# Designing a minibinder for ribosome-binding factor A

The target is bacterial ribosome-binding factor A.

Target sequence: MAVKKRRQEKICAFLRNIISSFIKTRIDKRIIVTVMRVEITDDLEQAKIFVSVFPDEKEKNILKLLDDLKPELVYYIRKQIKSFLPDIFFEIDKSIKLERKIEEALKNNGHVAPATRDPAKLDK

Starting binder sequence: HRRRRRWIRVGFSEDQIRFLYLLHELADRNEGSPYGEDFIQLARLFQEIQHEDDDEELADRFEHELQRLLNNGDFDGETREIIREALDDFRKML

Predicted starting complex, target first:
Amino acid sequence: MAVKKRRQEKICAFLRNIISSFIKTRIDKRIIVTVMRVEITDDLEQAKIFVSVFPDEKEKNILKLLDDLKPELVYYIRKQIKSFLPDIFFEIDKSIKLERKIEEALKNNGHVAPATRDPAKLDK
Amino acid sequence: HRRRRRWIRVGFSEDQIRFLYLLHELADRNEGSPYGEDFIQLARLFQEIQHEDDDEELADRFEHELQRLLNNGDFDGETREIIREALDDFRKML
Repeated sequence: MAVKKRRQEKICAFLRNIISSFIKTRIDKRIIVTVMRVEITDDLEQAKIFVSVFPDEKEKNILKLLDDLKPELVYYIRKQIKSFLPDIFFEIDKSIKLERKIEEALKNNGHVAPATRDPAKLDK
Repeated sequence: HRRRRRWIRVGFSEDQIRFLYLLHELADRNEGSPYGEDFIQLARLFQEIQHEDDDEELADRFEHELQRLLNNGDFDGETREIIREALDDFRKML
């Protein structure tokens, strides 16, 4: 249990680091693409890479680009590690959009936010 | 309810996410000016600071760049307040 968690954390940290490096040289300098988090399954077979994209209108284009670049990314990673590599999936992270919505709601309600970051008010 | 999947997560903390929001806001507010590019590059640099090696040096560079923008930039009061908040938040994360 504990040993498995530590290995998964190491793999997540490695993936965050190496994918960020890969993106840095392959994405238009005027677009912010941030690897916000990495999640990996217990069996180490799948990893989700959550990215935020600025400006927002570039999200779909960047997600498609990352999917198209995935074989090159796998090759880039394979040059650096000899062990197995989980299947990699890119997803859009919505955390920054949530922060924007919270900030906008607080300004409209006149609150200065000593804020809880609790998303309890989120309705879809 | 505490039904969690068996996924391990490594990522930015809530404070770091808030900080990135501020950088995105600054970039958006300054779209079309030379300052917009500065804030975009700062957001990209922040991601690099998450790497283990030499992030103390990168962190110092980041702070000085943000302070330089606050000191020398031509911003309205609301934008200046966001820059000050960002700088203060960055220092707390160090």

All structures and binding changes described here were predicted by a computational model, and none was observed in an experiment.

## Leucine in place of Ile17

The first mutant put leucine in place of Ile17, which lay in the binder's first helix against the target's Met36 and Ser95. Predicted binding got much worse, so the starting design remained the reference, the best design so far.

Leucine touched the target's Ser95 and Ile96 but left Met36, and the binder's Tyr21 lost its contact with Ile96. The two side chains are isomers, so the site probably depended on where the chain branched.

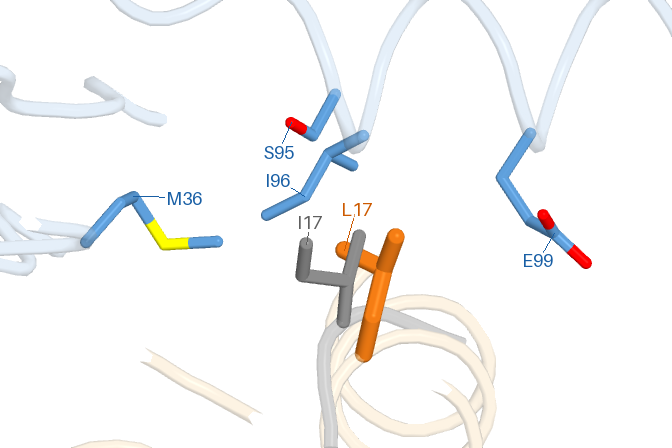
Leucine (orange) in place of binder Ile17 (gray), with the target's Met36, Ser95, Ile96 and Glu99 (blue). In every panel, a dashed line is a polar contact in that particular model; the text follows the consensus of the predictions, so the two can differ.

## Arginine in place of Gly11

Gly11, in the binder's N-terminal loop, only brushed the target's Arg16, Met36 and Arg37. Arginine here left the binder no more or less sticky in the prediction, and was not kept.

It lay against the target's Arg37, where any benefit of contact may have been offset by the like charges.

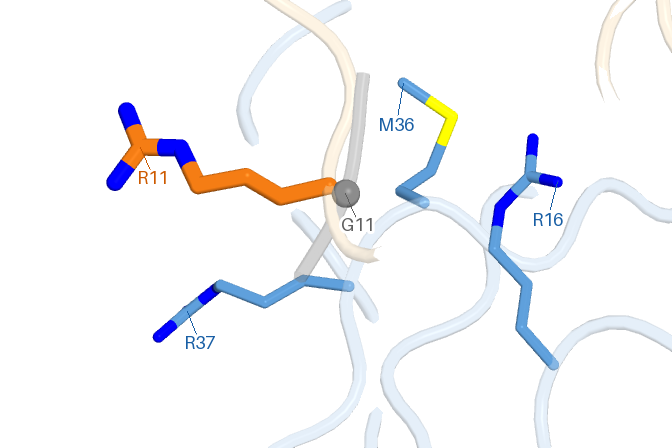
Arginine in place of binder Gly11, with the target's Arg16, Met36 and Arg37.

## Arginine in place of Glu14

Glu14, in the binder's first helix, had no lasting contact with the target. With arginine there, the modelled interface became stronger, and this mutant became the reference.

Arg14 formed a salt bridge with the target's Glu99. Reversing the charge probably helped because this target helix, which also carries Glu103, suited a positive neighbor better than a negative one.

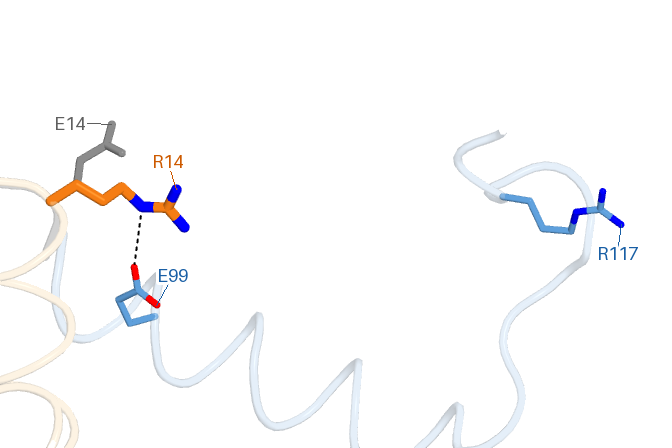
Arginine in place of binder Glu14, with the target's Glu99 and Arg117.

## Glycine in place of Ala27

Ala27, further along the same binder helix, rested on the target's Phe54. Once it became glycine, the binder was expected to grip far more loosely than the reference, and the change was dropped.

Glycine made no steady contact. Removing the methyl group probably cost a close fit against the aromatic ring, and glycine also tends to destabilize helices.

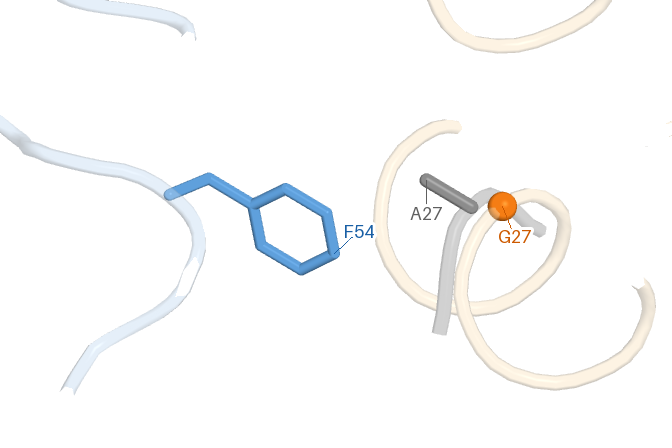
Glycine in place of binder Ala27, with the target's Phe54.

## Lysine in place of Gln47

Gln47, in the binder's second helix, hydrogen-bonded to the target's Ser20 and to the backbone of Val33 and Val35, while touching Thr34. Lysine pushed predicted binding sharply downward, so glutamine stayed.

Lysine kept the Val33 bond and the Thr34 contact but lost Ser20 and Val35. An amide both donates and accepts hydrogen bonds, whereas lysine's charged tip only donates, which probably made it a poor partner for this strand.

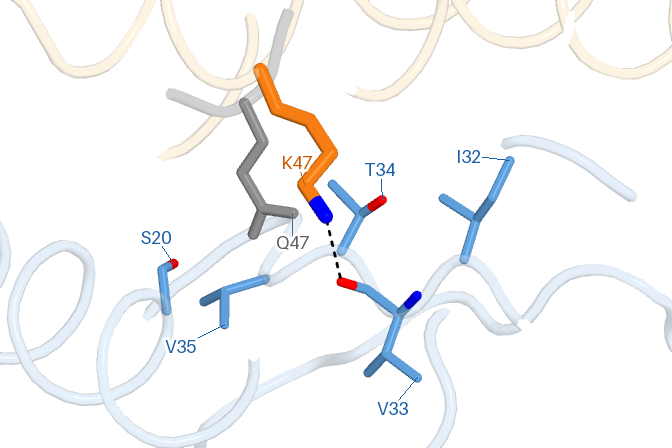
Lysine in place of binder Gln47, with the target's Ser20, Ile32, Val33, Thr34 and Val35.

## Methionine in place of Arg14

Next came methionine in place of the binder's Arg14, the salt-bridge partner of the target's Glu99. Computed binding got much worse, and arginine was retained.

Methionine touched the target's Ser95, Ile96 and Glu99, while the binder's Tyr21 lost contact with Glu99 and Glu103. The added packing apparently could not make up for the missing positive charge and the disturbance nearby.

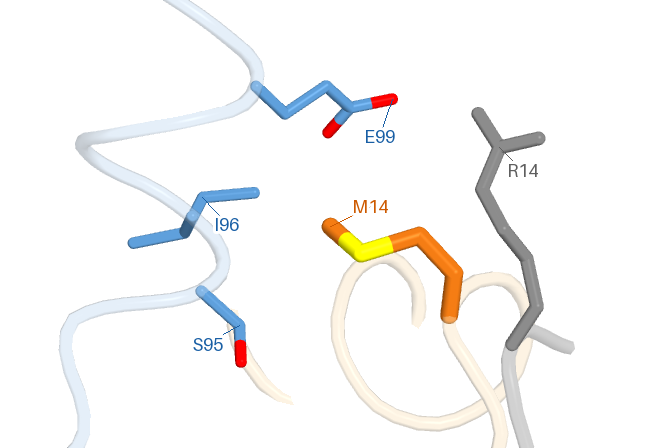
Methionine in place of binder Arg14, with the target's Ser95, Ile96 and Glu99.

## Asparagine in place of Gln47

Asparagine shortened the binder's Gln47, which reached the target's Ser20, Val33, Thr34 and Val35, by one carbon. The change rendered the binder stickier in the prediction, and this mutant, carrying Arg14 and Asn47, became the reference.

Asparagine gave up Ser20 and Val35, kept the Val33 backbone bond and gained a hydrogen bond to Thr34. Lysine had lost those same partners, so their loss alone could not explain its result. A compact, neutral amide probably fitted best against the strand.

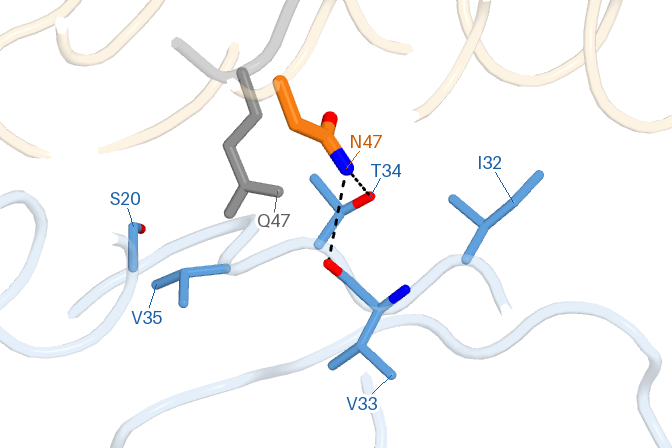
Asparagine in place of binder Gln47, with the target's Ser20, Ile32, Val33, Thr34 and Val35.

## Glutamate in place of Leu20

Leu20, in the binder's first helix, nestled against the target's Thr34, Met36 and Ile96. With glutamate there, the modelled interface became weaker, and leucine was kept.

Glutamate hydrogen-bonded to Thr34 and still touched Ile96, but both it and the binder's Ile17 lost contact with Met36. The new bond probably did not repay the cost of placing a charge in a largely nonpolar patch.

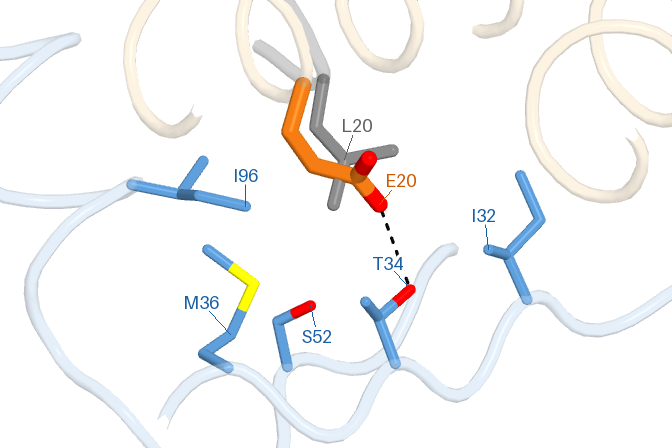
Glutamate in place of binder Leu20, with the target's Ile32, Thr34, Met36, Ser52 and Ile96.

## Aspartate in place of Glu48

Glu48, in the binder's second helix, made a salt bridge with the target's Lys24. With aspartate, the predicted grip was about as tight as that of the reference, which stood.

The salt bridge survived, presumably because the flexible lysine could reach either acid.

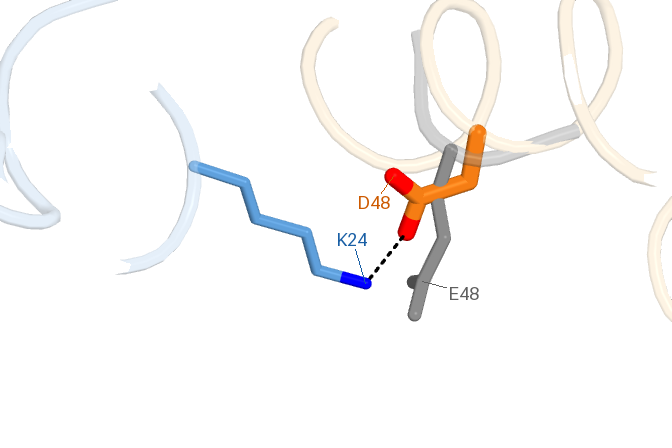
Aspartate in place of binder Glu48, with the target's Lys24.

## Threonine in place of Val10

The binder's loop residue Val10 touched the target's Cys12 and paired its backbone with Val38. Threonine pushed predicted binding neither up nor down, and was not adopted.

Both contacts remained, probably because threonine has nearly valine's shape and the hydrogen bonding involved only the main chain.

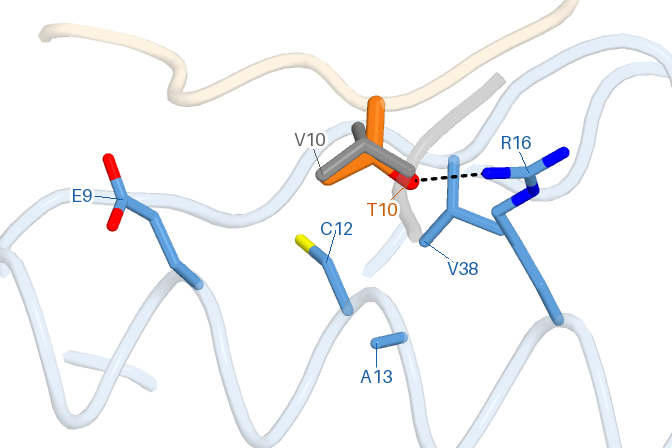
Threonine in place of binder Val10, with the target's Glu9, Cys12, Ala13, Arg16 and Val38.

## Alanine in place of Gly11

Alanine added a methyl group to the binder's Gly11, which grazed the target's Arg16, Met36 and Arg37. Computed binding stayed where it was, and glycine remained.

Alanine touched the target's Arg37, as arginine had. The position seemed to have room for a side chain but little to gain from one.

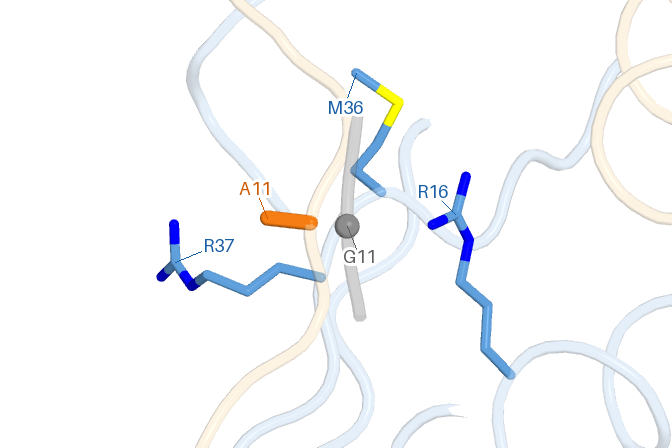
Alanine in place of binder Gly11, with the target's Arg16, Met36 and Arg37.

## Tryptophan in place of Arg9

In the reference, the binder's loop residue Arg9 had no stable partner on the target. Tryptophan left the binder about equally sticky in the model, and was not carried forward.

The ring lay on the target's Arg37 and Glu39, and the binder's Arg5 gained a salt bridge with the target's Asp43. These extra contacts did not explain the unchanged result.

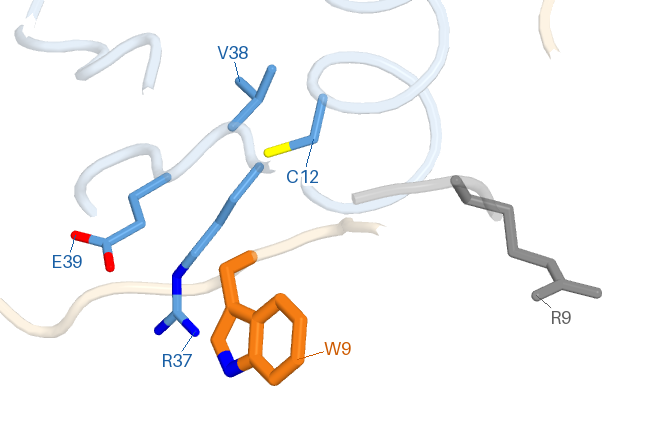
Tryptophan in place of binder Arg9, with the old binder overlaid on the new pose and the target's Cys12, Arg37, Val38 and Glu39.

## Threonine in place of Ile40

Ile40, in the binder's second helix, leaned on the target's Arg30, Ile32 and Phe54. With threonine, the predicted interface became weaker, so isoleucine stayed.

Threonine kept Arg30 and Ile32 but no longer reached Phe54. It was probably too short and polar for this hydrophobic spot.

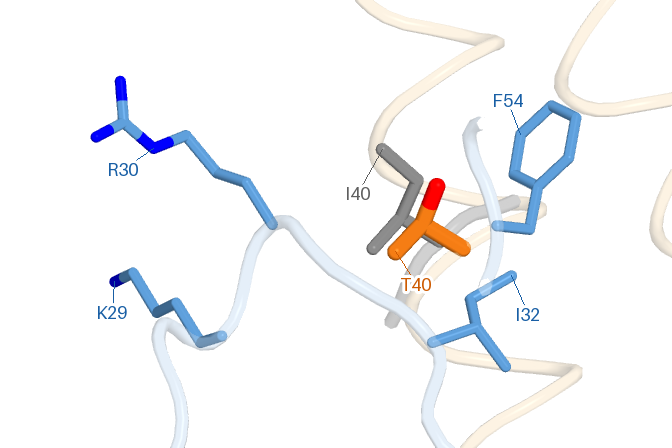
Threonine in place of binder Ile40, with the target's Lys29, Arg30, Ile32 and Phe54.

## Phenylalanine in place of His24

His24, in the binder's first helix, sat against the target's Phe54 and Ile96. Once phenylalanine replaced it, the expected grip was far looser, and the change was discarded.

The new ring kept both contacts and added the target's Ile32. However, the binder's Ile40, Gln41 and Ala43 lost contacts with the target's Arg30, Lys29 and Ile32, respectively. The larger ring may have crowded the second helix away from the target.

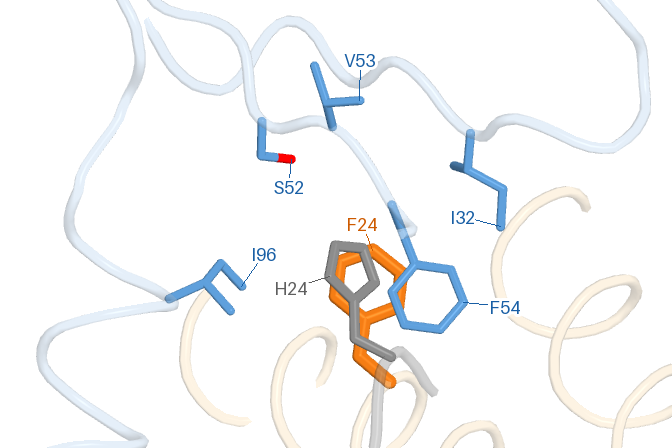
Phenylalanine in place of binder His24, with the target's Ile32, Ser52, Val53, Phe54 and Ile96.

## Valine in place of Ile8

In the reference, the binder's loop residue Ile8 only skimmed the target's Arg16. Valine left predicted binding essentially level, and was not kept.

It touched the target's Gln8 and Glu9 and paired its backbone with the target's Ile40. Isoleucine had done the same in the starting design, suggesting a mobile loop rather than a preference for valine.

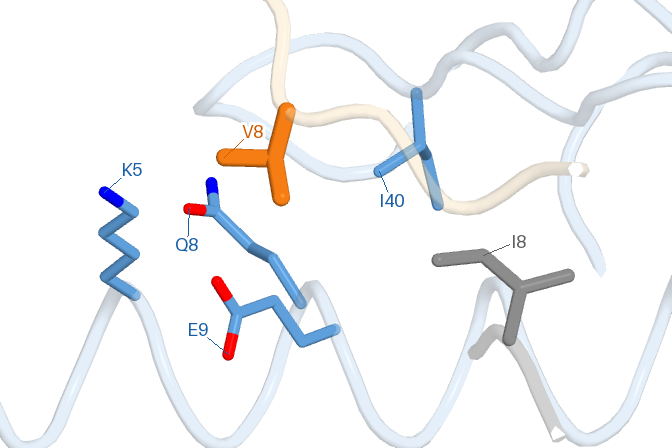
Valine in place of binder Ile8, with the old binder overlaid on the new pose and the target's Lys5, Gln8, Glu9 and Ile40.

## Lysine in place of Arg14

Lysine was tried in place of the binder's Arg14, which paired with the target's Glu99. Modelled binding stayed about where it was, and arginine remained.

Lysine held no steady contact, so a fixed salt bridge seemed unnecessary. Taken with glutamate and methionine, this suggested that positive charge near the acidic helix was what counted.

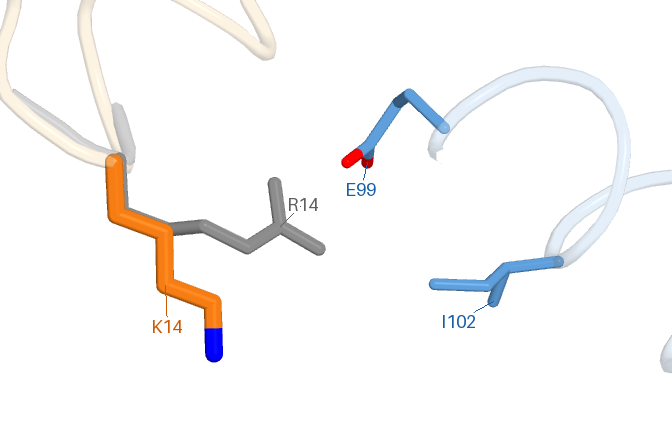
Lysine in place of binder Arg14, with the target's Glu99 and Ile102.

## Lysine in place of Glu37

Glu37, in the binder's second helix, made only glancing contact with the target's Arg30. Lysine made the binder no more or less sticky in the prediction, and the reference stood.

It found no lasting partner, and was probably too peripheral for its charge to matter.

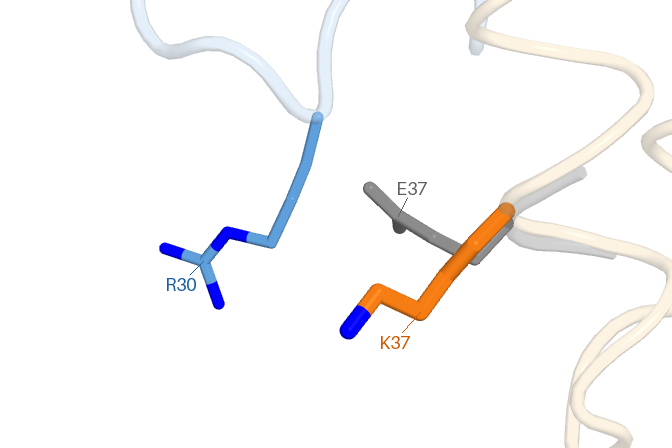
Lysine in place of binder Glu37, with the target's Arg30.

## Lysine in place of Glu78

Glu78, in the binder's fourth helix, formed a salt bridge with the target's Lys107. With lysine, the computed interface became neither stronger nor weaker, and glutamate was kept.

Two positive charges now sat close together at no evident cost, perhaps because water screened them at the rim of the interface.

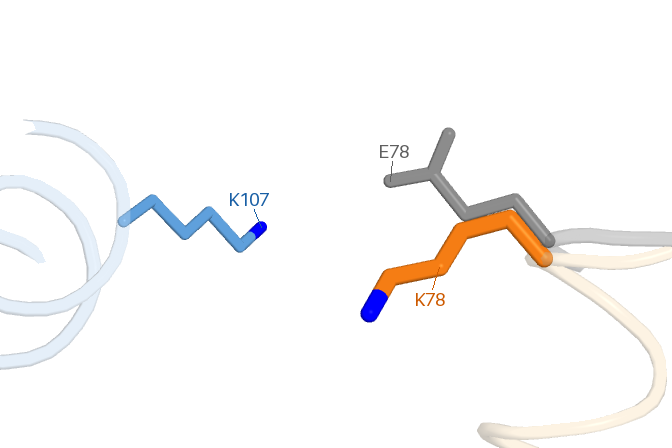
Lysine in place of binder Glu78, with the target's Lys107.

## The final design

The best design carried arginine in place of Glu14 and asparagine in place of Gln47. It was predicted to bind far better than the starting design, and its interface was modelled with confidence.

Final binder sequence: HRRRRRWIRVGFSRDQIRFLYLLHELADRNEGSPYGEDFIQLARLFNEIQHEDDDEELADRFEHELQRLLNNGDFDGETREIIREALDDFRKML

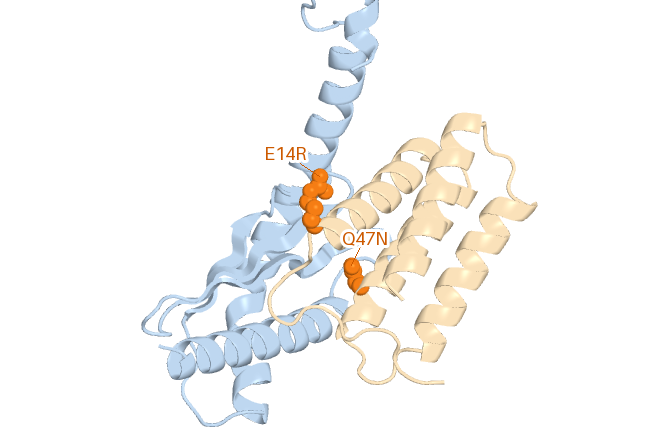
The final complex, with the target in pale blue, the binder in pale orange and the changed side chains as orange spheres.

## What this target wants from a binder

The predictions favored a closely fitted core over the target's Ile32, Thr34, Met36, Phe54 and Ile96. On the binder, this meant branched hydrophobic side chains at Ile17, Leu20 and Ile40, a methyl group at Ala27, and a modest ring at His24. Around that core, they favored a positive residue at binder position 14, near the target's Glu99, and a short amide at position 47, bonding to the target's Val33 and Thr34.

Binder positions 8 to 11, 37 and 78 tolerated the changes tried, and either acid served at 48. The predictions argued against charge at binder positions 20 and 47, loss of positive charge at 14, and shrinking, enlarging or reshaping the core side chains, even by a change as small as leucine in place of isoleucine.